# Residue replacements in a minibinder against ribosomal protein uS5

The target was small ribosomal subunit protein uS5 from Candidatus Berkelbacteria.

Target sequence: MKEVSRRQEKEYEERVIEINRVSRTVKGGRRIRFRALVVVGDRKGKVGLGVGKSTEVANSIAKATSQAKKRMVKIPISKEGSVLHDVKATYGATTVMMKPAKEGASVIAGGTVRAVVEALGLKNVVAKSIGSTNKINNAKAAILALGKTVAAANRAE

Starting binder sequence: MVYIIEVEDKNGKIREIHVKDPDESKKPSPPPNRWVPFKTEDGGYVPIPENLNDPEMLEAILEIVKALRKHYGPDLKVLKVYRKKEQ

The two are predicted to dock like this:
Amino acid sequence: MKEVSRRQEKEYEERVIEINRVSRTVKGGRRIRFRALVVVGDRKGKVGLGVGKSTEVANSIAKATSQAKKRMVKIPISKEGSVLHDVKATYGATTVMMKPAKEGASVIAGGTVRAVVEALGLKNVVAKSIGSTNKINNAKAAILALGKTVAAANRAE
Amino acid sequence: MVYIIEVEDKNGKIREIHVKDPDESKKPSPPPNRWVPFKTEDGGYVPIPENLNDPEMLEAILEIVKALRKHYGPDLKVLKVYRKKEQ
């Protein structure tokens, strides 16, 4: 009689950001695969990012969503709805910078970084990305930058 | 260039999904203002730009919409499909 608690469901926002179609020439023909980028967040300080690849789009989305839910992190949000301090992080050829913004400033960010911070629940932040426009790298750099605001983060990988 | 699939979920929330063609087909003209409804196997419609002359991209967009309806629910409305310059 202990089975019921497994069915607890939190409301997460699950956003499909990008689906890339990948085509490779191999012996015997051409292979087509899809790569999905999904952001999951509760708009209350938790956000996760997932990347999934499959020959079927639906499976790539499902894999990315599952990965995002397994890898959620908790990020502190200021009472102005912003990051606690300036942060900067690089992933691959992409650097993301974020700084706190006053109440009412809104989210000023490029599309991918915007999706990440909105899913997290930030309301006021200035962010930009420099370098590659690769959306996966942009999202990963954004997560890394946000992680630098976690003073008590003791979760070693 | 990317294609944008703009959708509305059952709660009225608007979302954009970006679709990049890995082949980097480079020479499309600017899109016209006309769309053709394509009926999908699940009974829904997808407004496809009239100037979309790439059958592999068309097939990909239709497959993506099918997957989006599986993910977000069958009531997902596809509002627009259009091309956009990357920033």

Nothing was measured experimentally; all structures and effects on binding were predicted by a model.

## Asn53→Asp

After Asn53→Asp, the binder was predicted to bind about as before. The replacement added a negative charge to a binder loop, where neither side chain made steady contact with the target. Binder His18 gained packing against target Glu18, without evident benefit. The starting design remained the baseline.

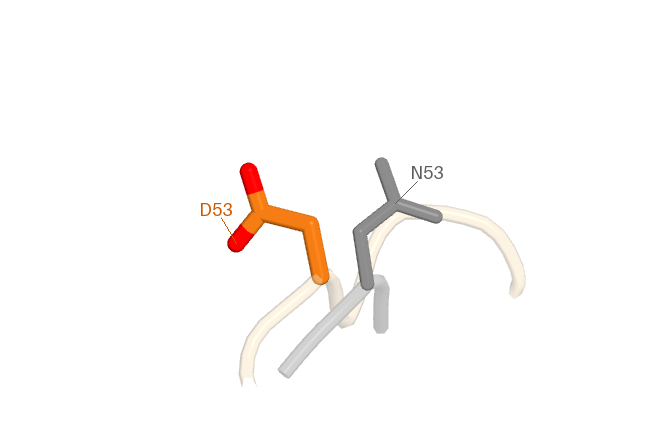
Asn53→Asp, with no target residue near enough to draw; close-ups show old side chains in gray, new ones in orange and target residues in blue. Each close-up shows one of several predicted models, with close polar atoms joined by dashes; the text counts only contacts that most of the models share.

## Pro22→Arg and Leu52→Ile

The Pro22→Arg and Leu52→Ile pair was neutral for predicted binding. Binder loop residue Pro22 had packed against target Arg21. Arginine formed a backbone hydrogen bond with that residue and packed against target Val22, but approached the like charge of target Arg35, so gains and repulsion may have cancelled. Binder position 52, also in a loop, had no stable contact in either form. Neither replacement was kept.

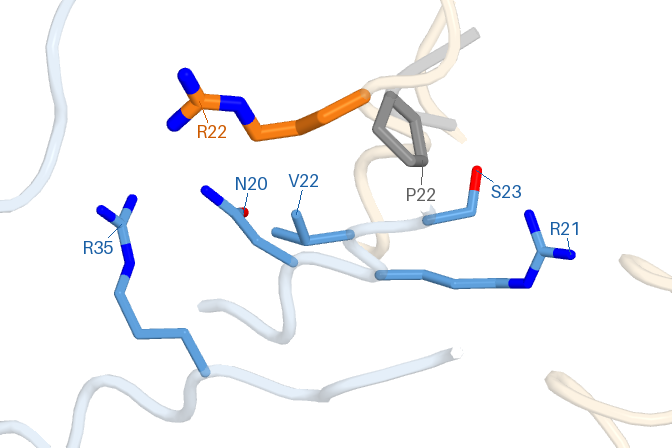
Pro22→Arg with target Asn20, Arg21, Val22, Ser23 and Arg35.

## His18→Gln and Asp23→Leu

Our model estimated that His18→Gln with Asp23→Leu boosted binding. In the binder's second strand, His18 had formed backbone hydrogen bonds with target Ile17 and Ile19 and packed against target Lys135. Glutamine preserved these contacts while also packing against and hydrogen-bonding to target Glu18, a suitable partner for its flexible amide. Binder Lys20 gained a backbone bond to target Ile19, extending the strand pairing.

Binder loop position 23 had no persistent contact before or after. Glutamine was therefore the likelier contributor, although its effect was not isolated. Both replacements entered the baseline.

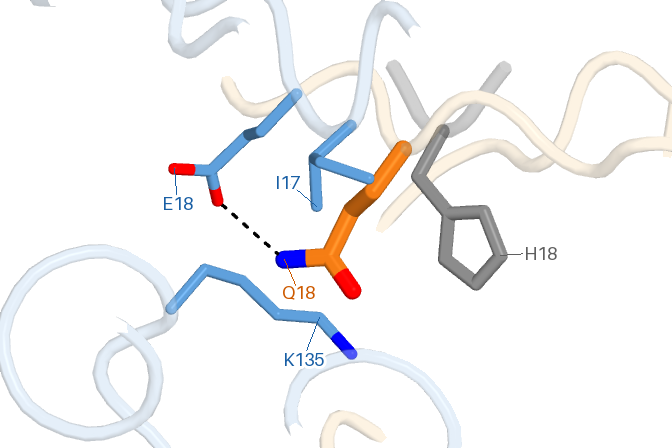
His18→Gln with target Ile17, Glu18 and Lys135.

## Ile17→Tyr and Ala67→Phe

Adding Ile17→Tyr and Ala67→Phe was expected to make binding far weaker. Ile17, in the binder's second strand, had packed against target Val16 and Ile19, while Ala67, in its first helix, had lain against target Val57 and Ala58. The mutant could not be placed reliably on the target. Aromatic rings may have been too bulky for one or both sites, and the pair was discarded.

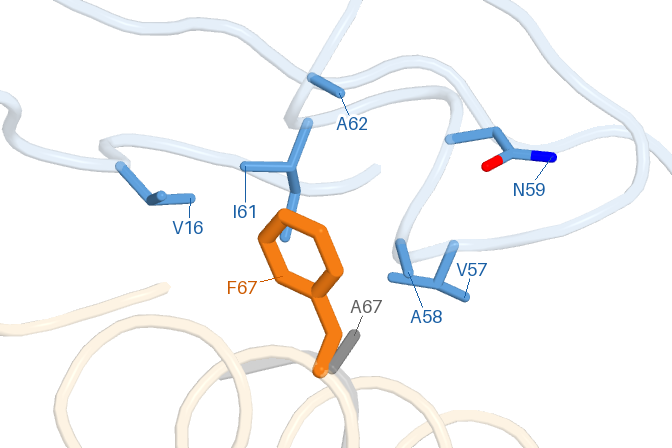
Ala67→Phe, overlaid on the baseline pose, with target Val16, Val57, Ala58, Asn59, Ile61 and Ala62.

## Ala60→Leu

Swapping in Ala60→Leu gave a stronger predicted binder. Alanine, in the binder's first helix, had scarcely reached target Arg21 and Phe34, whereas leucine packed against both. The longer hydrophobic side chain probably filled spare room beside the phenyl ring and the aliphatic part of the arginine. Binder His71 rearranged its contacts, and binder Glu56 lost a salt bridge to target Arg30. This mutant became the baseline.

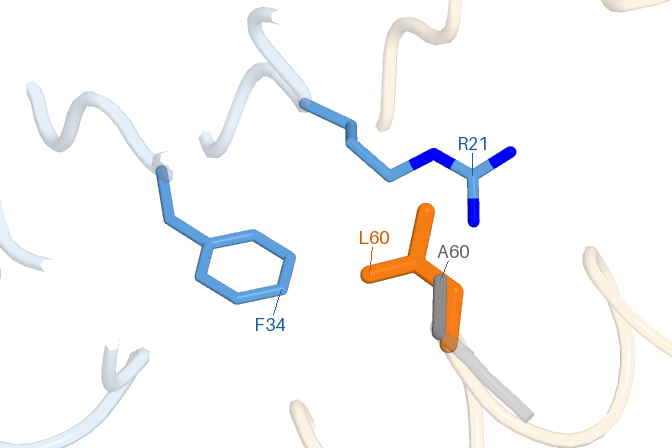
Ala60→Leu with target Arg21 and Phe34.

## Pro22→Glu and Arg69→Lys

After Pro22→Glu and Arg69→Lys, predicted binding was far looser. Binder Pro22 had only grazed target Arg21 in this baseline. Glutamate hydrogen-bonded to target Asn20 and the Arg21 backbone, packed against Asn20 and Val22, and formed a salt bridge with target Arg35. Position 69, in the binder's first helix, made no lasting contact with either side chain. Binder Lys84 approached the like charge of target Lys135, but the contacts otherwise did little to explain the loss. The pair was rejected.

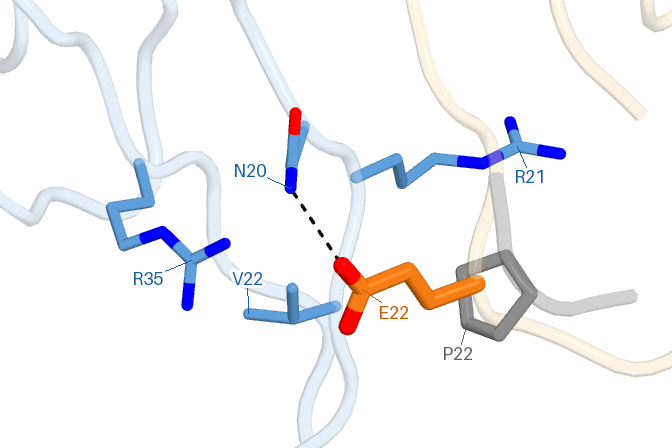
Pro22→Glu with target Asn20, Arg21, Val22 and Arg35.

## Gln18→His and Gln87→Arg

The Gln18→His and Gln87→Arg pair severely hurt predicted binding. Histidine maintained the binder's strand pairing but lost the hydrogen bond and packing to target Glu18. At the binder's C-terminus, both side chains merely brushed target Thr133. The result was consistent with a useful role for binder Gln18, although the added terminal charge could also have mattered. The baseline was unchanged.

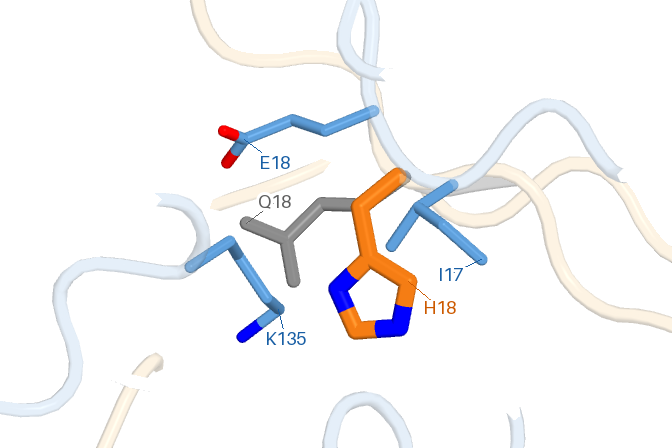
Gln18→His with target Ile17, Glu18 and Lys135.

## Ser29→Pro

Our model estimated that Ser29→Pro greatly diminished binding. This binder loop position made no steady target contact in either form, so the interface offered no explanation. Proline restricts backbone geometry and lacks an amide hydrogen, which may have disturbed the binder's own conformation. Serine was retained.

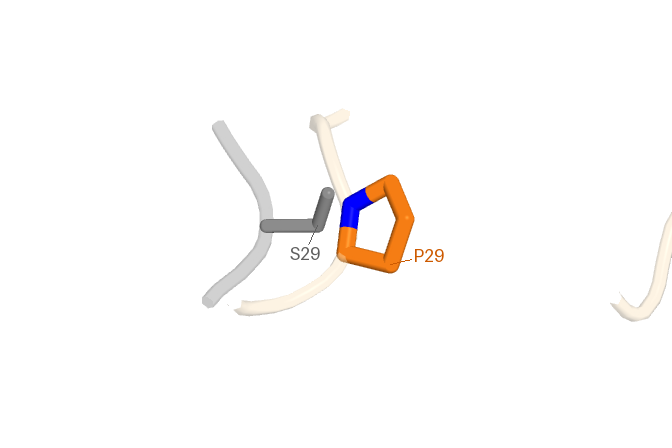
Ser29→Pro, with no target residue within drawing range.

## Pro22→Glu and Glu56→Asp

Adding Pro22→Glu and Glu56→Asp was expected to weaken binding. Binder Glu22 replaced proline's marginal contact with hydrogen bonds to target Asn20 and Arg21 and packing against target Val22. In the binder's first helix, the shorter Asp56 preserved the salt bridge to target Arg21. Binder Leu23 gained contacts, while binder Asp21 stopped packing against target Arg21. The loop had apparently shifted, but the cause of the decline was unclear. Neither replacement was carried forward.

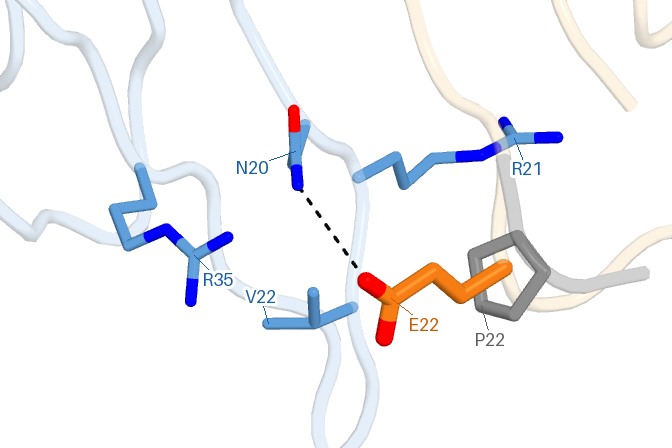
Pro22→Glu, from the Glu56→Asp double mutant, with target Asn20, Arg21, Val22 and Arg35.

## Val2→Ser and Pro22→Glu

Swapping in Val2→Ser and Pro22→Glu left a much weaker predicted binder. Position 2, in the binder's first strand, had no stable target contact before or after. Binder Glu22 again engaged target Asn20, Arg21 and Val22, while binder Gln18 switched its hydrogen bond from target Glu18 to Lys135. Either replacement could have contributed, and both were dropped.

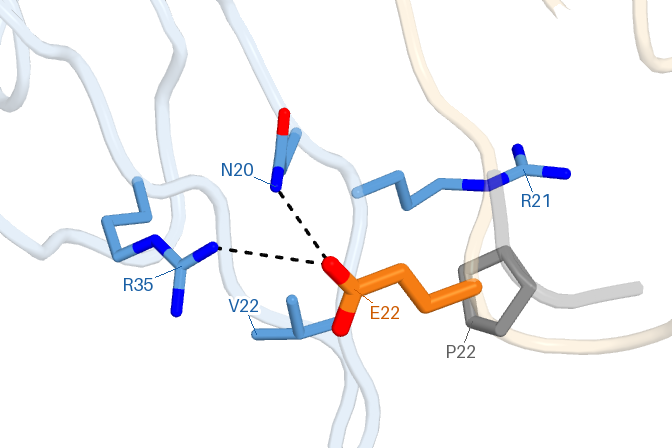
Pro22→Glu, from the Val2→Ser double mutant, with target Asn20, Arg21, Val22 and Arg35.

## Glu24→Ser and Tyr45→Leu

After Glu24→Ser and Tyr45→Leu, the binder was predicted to bind much more loosely. Neither site, in a binder loop and the fourth strand respectively, contacted the target consistently in either form. Binder Arg15 lost packing against target Arg15, and binder Leu23 gained packing against target Ser23. These small shifts hardly explained the loss, which may have arisen within the binder's fold. The baseline stood.

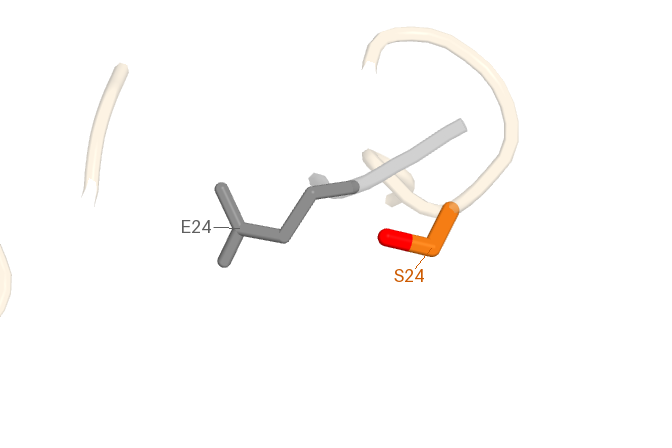
Glu24→Ser, with no target residue close enough to show.

## Arg15→Leu and Glu56→Asp

The Arg15→Leu and Glu56→Asp pair helped predicted binding. Arg15, in the binder's second strand, had formed a salt bridge with target Glu13 but also lain against the positively charged target Arg15. Leucine kept the packing and gave up both charge interactions, suggesting that relief of repulsion outweighed the lost bridge. Binder Asp56 paired with target Arg21 as glutamate had. The replacements were not separated, and both joined the baseline.

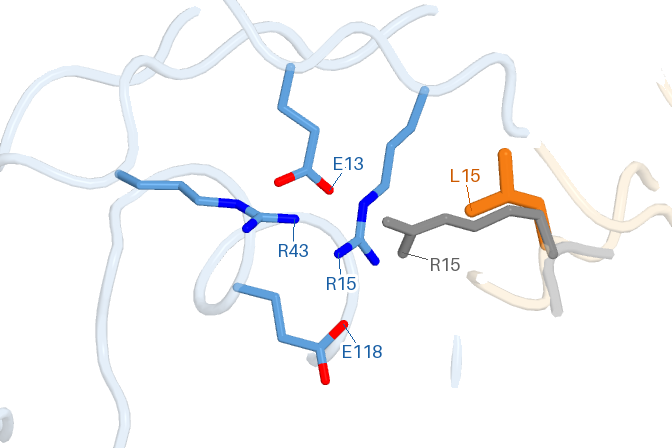
Arg15→Leu with target Glu13, Arg15, Arg43 and Glu118.

## Ile17→Phe and Gln87→Thr

Our model estimated that Ile17→Phe with Gln87→Thr sharply diminished binding. Binder Ile17 had packed against target Val16, while the terminal Gln87 had only skimmed target Thr133 and Lys135. No reliable binding arrangement emerged. As with tyrosine, an aromatic ring at binder position 17 may have crowded the strand pairing, although neither ring was examined alone. The pair was rejected.

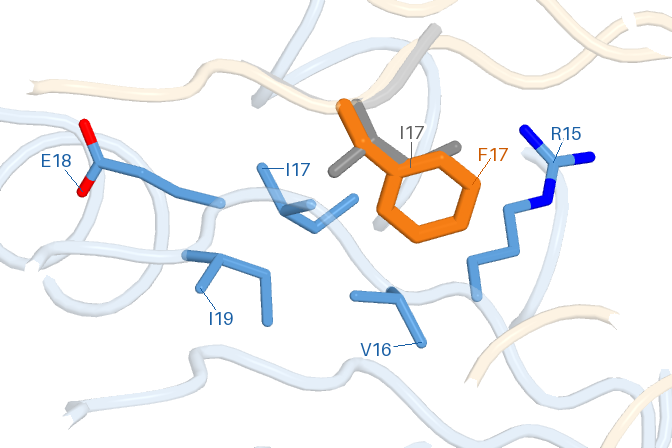
Ile17→Phe, overlaid on the baseline pose, with target Arg15, Val16, Ile17, Glu18 and Ile19.

## Pro22→Glu

Adding Pro22→Glu alone was expected to make binding weaker. Where proline had made little contact, binder Glu22 engaged target Asn20, Arg21 and Val22 and formed a salt bridge with Arg35. Meanwhile, binder His71 lost packing against target Glu14 and Thr65, and its hydrogen bond moved to the Glu14 backbone. This mutant isolated glutamate as unfavorable in the model despite its local gains, though the contacts did not establish why. Proline was retained.

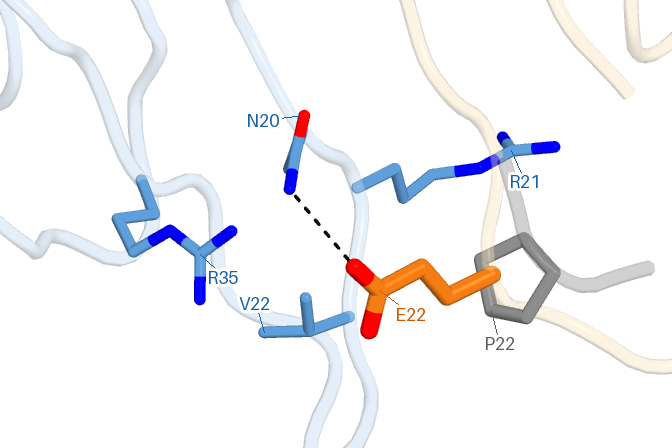
The single replacement Pro22→Glu with target Asn20, Arg21, Val22 and Arg35.

## Pro22→Glu and Lys70→Gly

Swapping in Pro22→Glu and Lys70→Gly gave a weaker predicted binder. Binder Glu22 again contacted target Asn20, Arg21 and Val22, and binder His71 lost contacts with target Glu14 and Thr65. Glycine removed the faint contact between binder Lys70 and target Ala58. Although glycine tends to destabilize helices such as this one, Pro22→Glu alone could have accounted for the decline. Neither was kept.

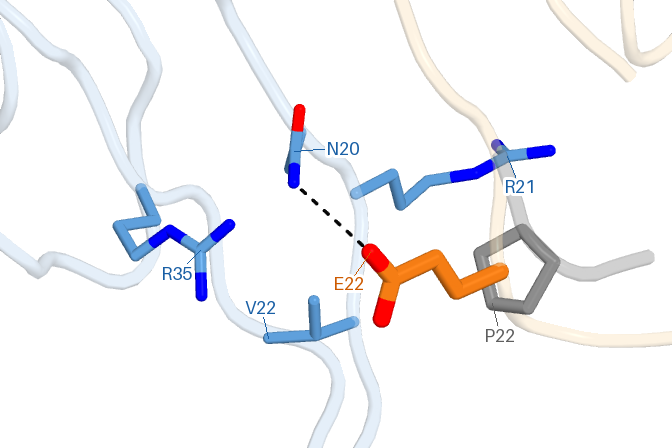
Pro22→Glu, from the Lys70→Gly double mutant, with target Asn20, Arg21, Val22 and Arg35.

## Val2→Ser

After Val2→Ser alone, predicted binding was looser. Neither side chain contacted the target steadily, yet binder Gln18 again exchanged its hydrogen bond to target Glu18 for one to Lys135, and binder His71 lost packing against target Glu14. Valine suits β-strands better than serine does, so the replacement may have acted indirectly through the binder's sheet. Valine stayed in the baseline.

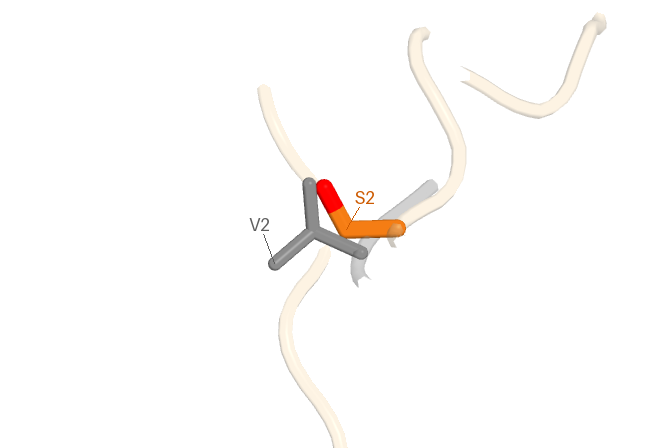
Val2→Ser, with no target residue near enough to appear.

## Gln18→His and Asp56→Glu

The Gln18→His and Asp56→Glu pair hurt predicted binding. Binder His18 kept the backbone pairing and packed against target Glu18 and Lys135, but lacked glutamine's hydrogen bond to Glu18. Binder Glu56 preserved the salt bridge to target Arg21. The missing hydrogen bond was the more plausible cause, in agreement with the earlier mutants at position 18. Both reversions were discarded.

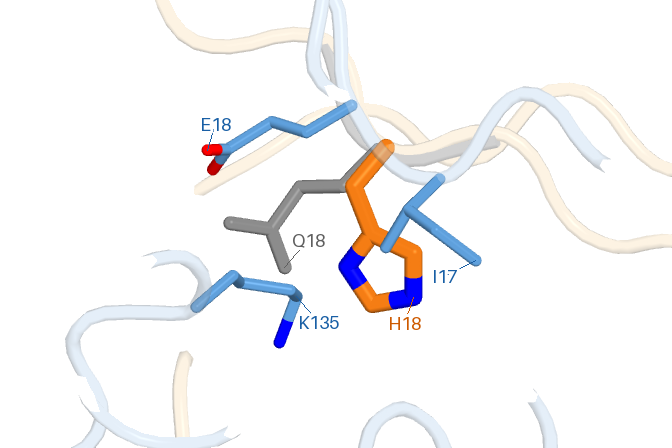
Gln18→His, from the Asp56→Glu double mutant, with target Ile17, Glu18 and Lys135.

## Pro22→Glu and Glu63→Ala

Our model estimated that Pro22→Glu with Glu63→Ala diminished binding. Binder Glu22 made its usual contacts with target Asn20, Arg21 and Val22. In the binder's first helix, Glu63 had packed against target Val57, which alanine hardly reached. Binder His71 and Tyr72 also lost contacts, including some with target Glu14. Because Pro22→Glu was unfavorable alone, any cost of alanine remained unresolved. The pair was not adopted.

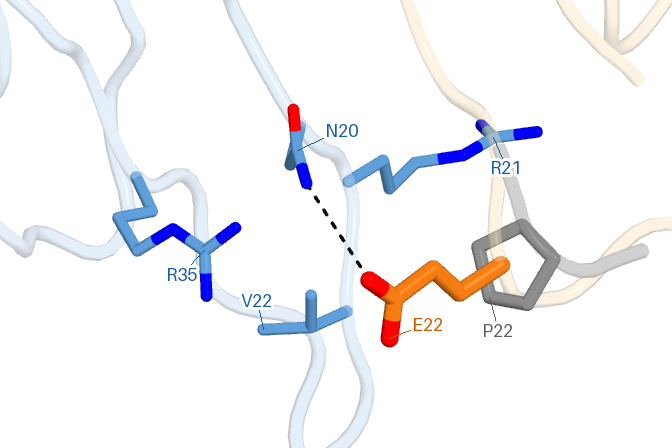
Pro22→Glu, from the Glu63→Ala double mutant, with target Asn20, Arg21, Val22 and Arg35.

## Final design and target preferences

The best design carried Arg15→Leu, His18→Gln, Asp23→Leu, Glu56→Asp and Ala60→Leu. It had a confidently modelled interface and was predicted to bind far better than the starting design.

Final binder sequence: MVYIIEVEDKNGKILEIQVKDPLESKKPSPPPNRWVPFKTEDGGYVPIPENLNDPDMLELILEIVKALRKHYGPDLKVLKVYRKKEQ

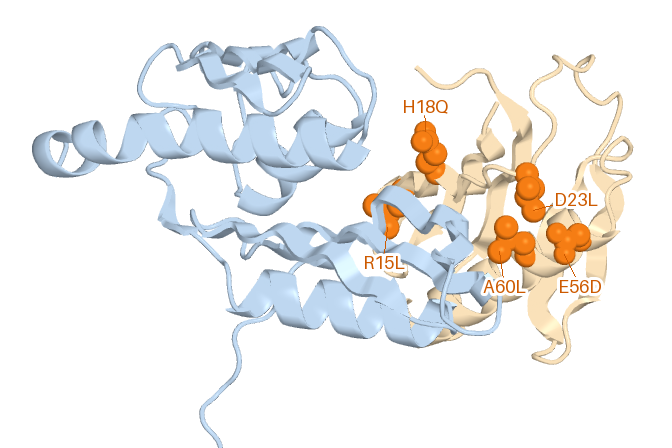
The final complex, with the target in pale blue, the binder in pale orange and side chains differing from the start as orange spheres.

The predictions favored a binder strand paired with target Ile17, Ile19 and Arg21 through the backbones of binder residues 18 and 20. Along this strand, they favored an uncharged leucine at 15 against target Arg15, isoleucine at 17 against target Val16, and glutamine at 18 to hydrogen-bond with target Glu18. These preferences were inferred from double mutants.

The binder's first helix carried the rest of the main interface. Leucine at 60, against target Arg21 and Phe34, was the only predicted gain isolated to a single replacement. Acidic binder residues at 21 and 56 complemented target Arg21, with either acid forming the bridge from 56. Binder Glu63, Ile64, Ala67 and Leu68 covered the hydrophobic surface of target Val16, Ile19, Val57 and Ala58, while binder His71 and Tyr72 supplied packing and hydrogen bonds around target Glu14.

The predictions argued against glutamate at binder position 22, serine at 2 and proline at 29, and less conclusively against aromatic rings at 17 and 67. Added contacts alone did not ensure better predicted binding, and positions away from the interface could not be assumed free to vary.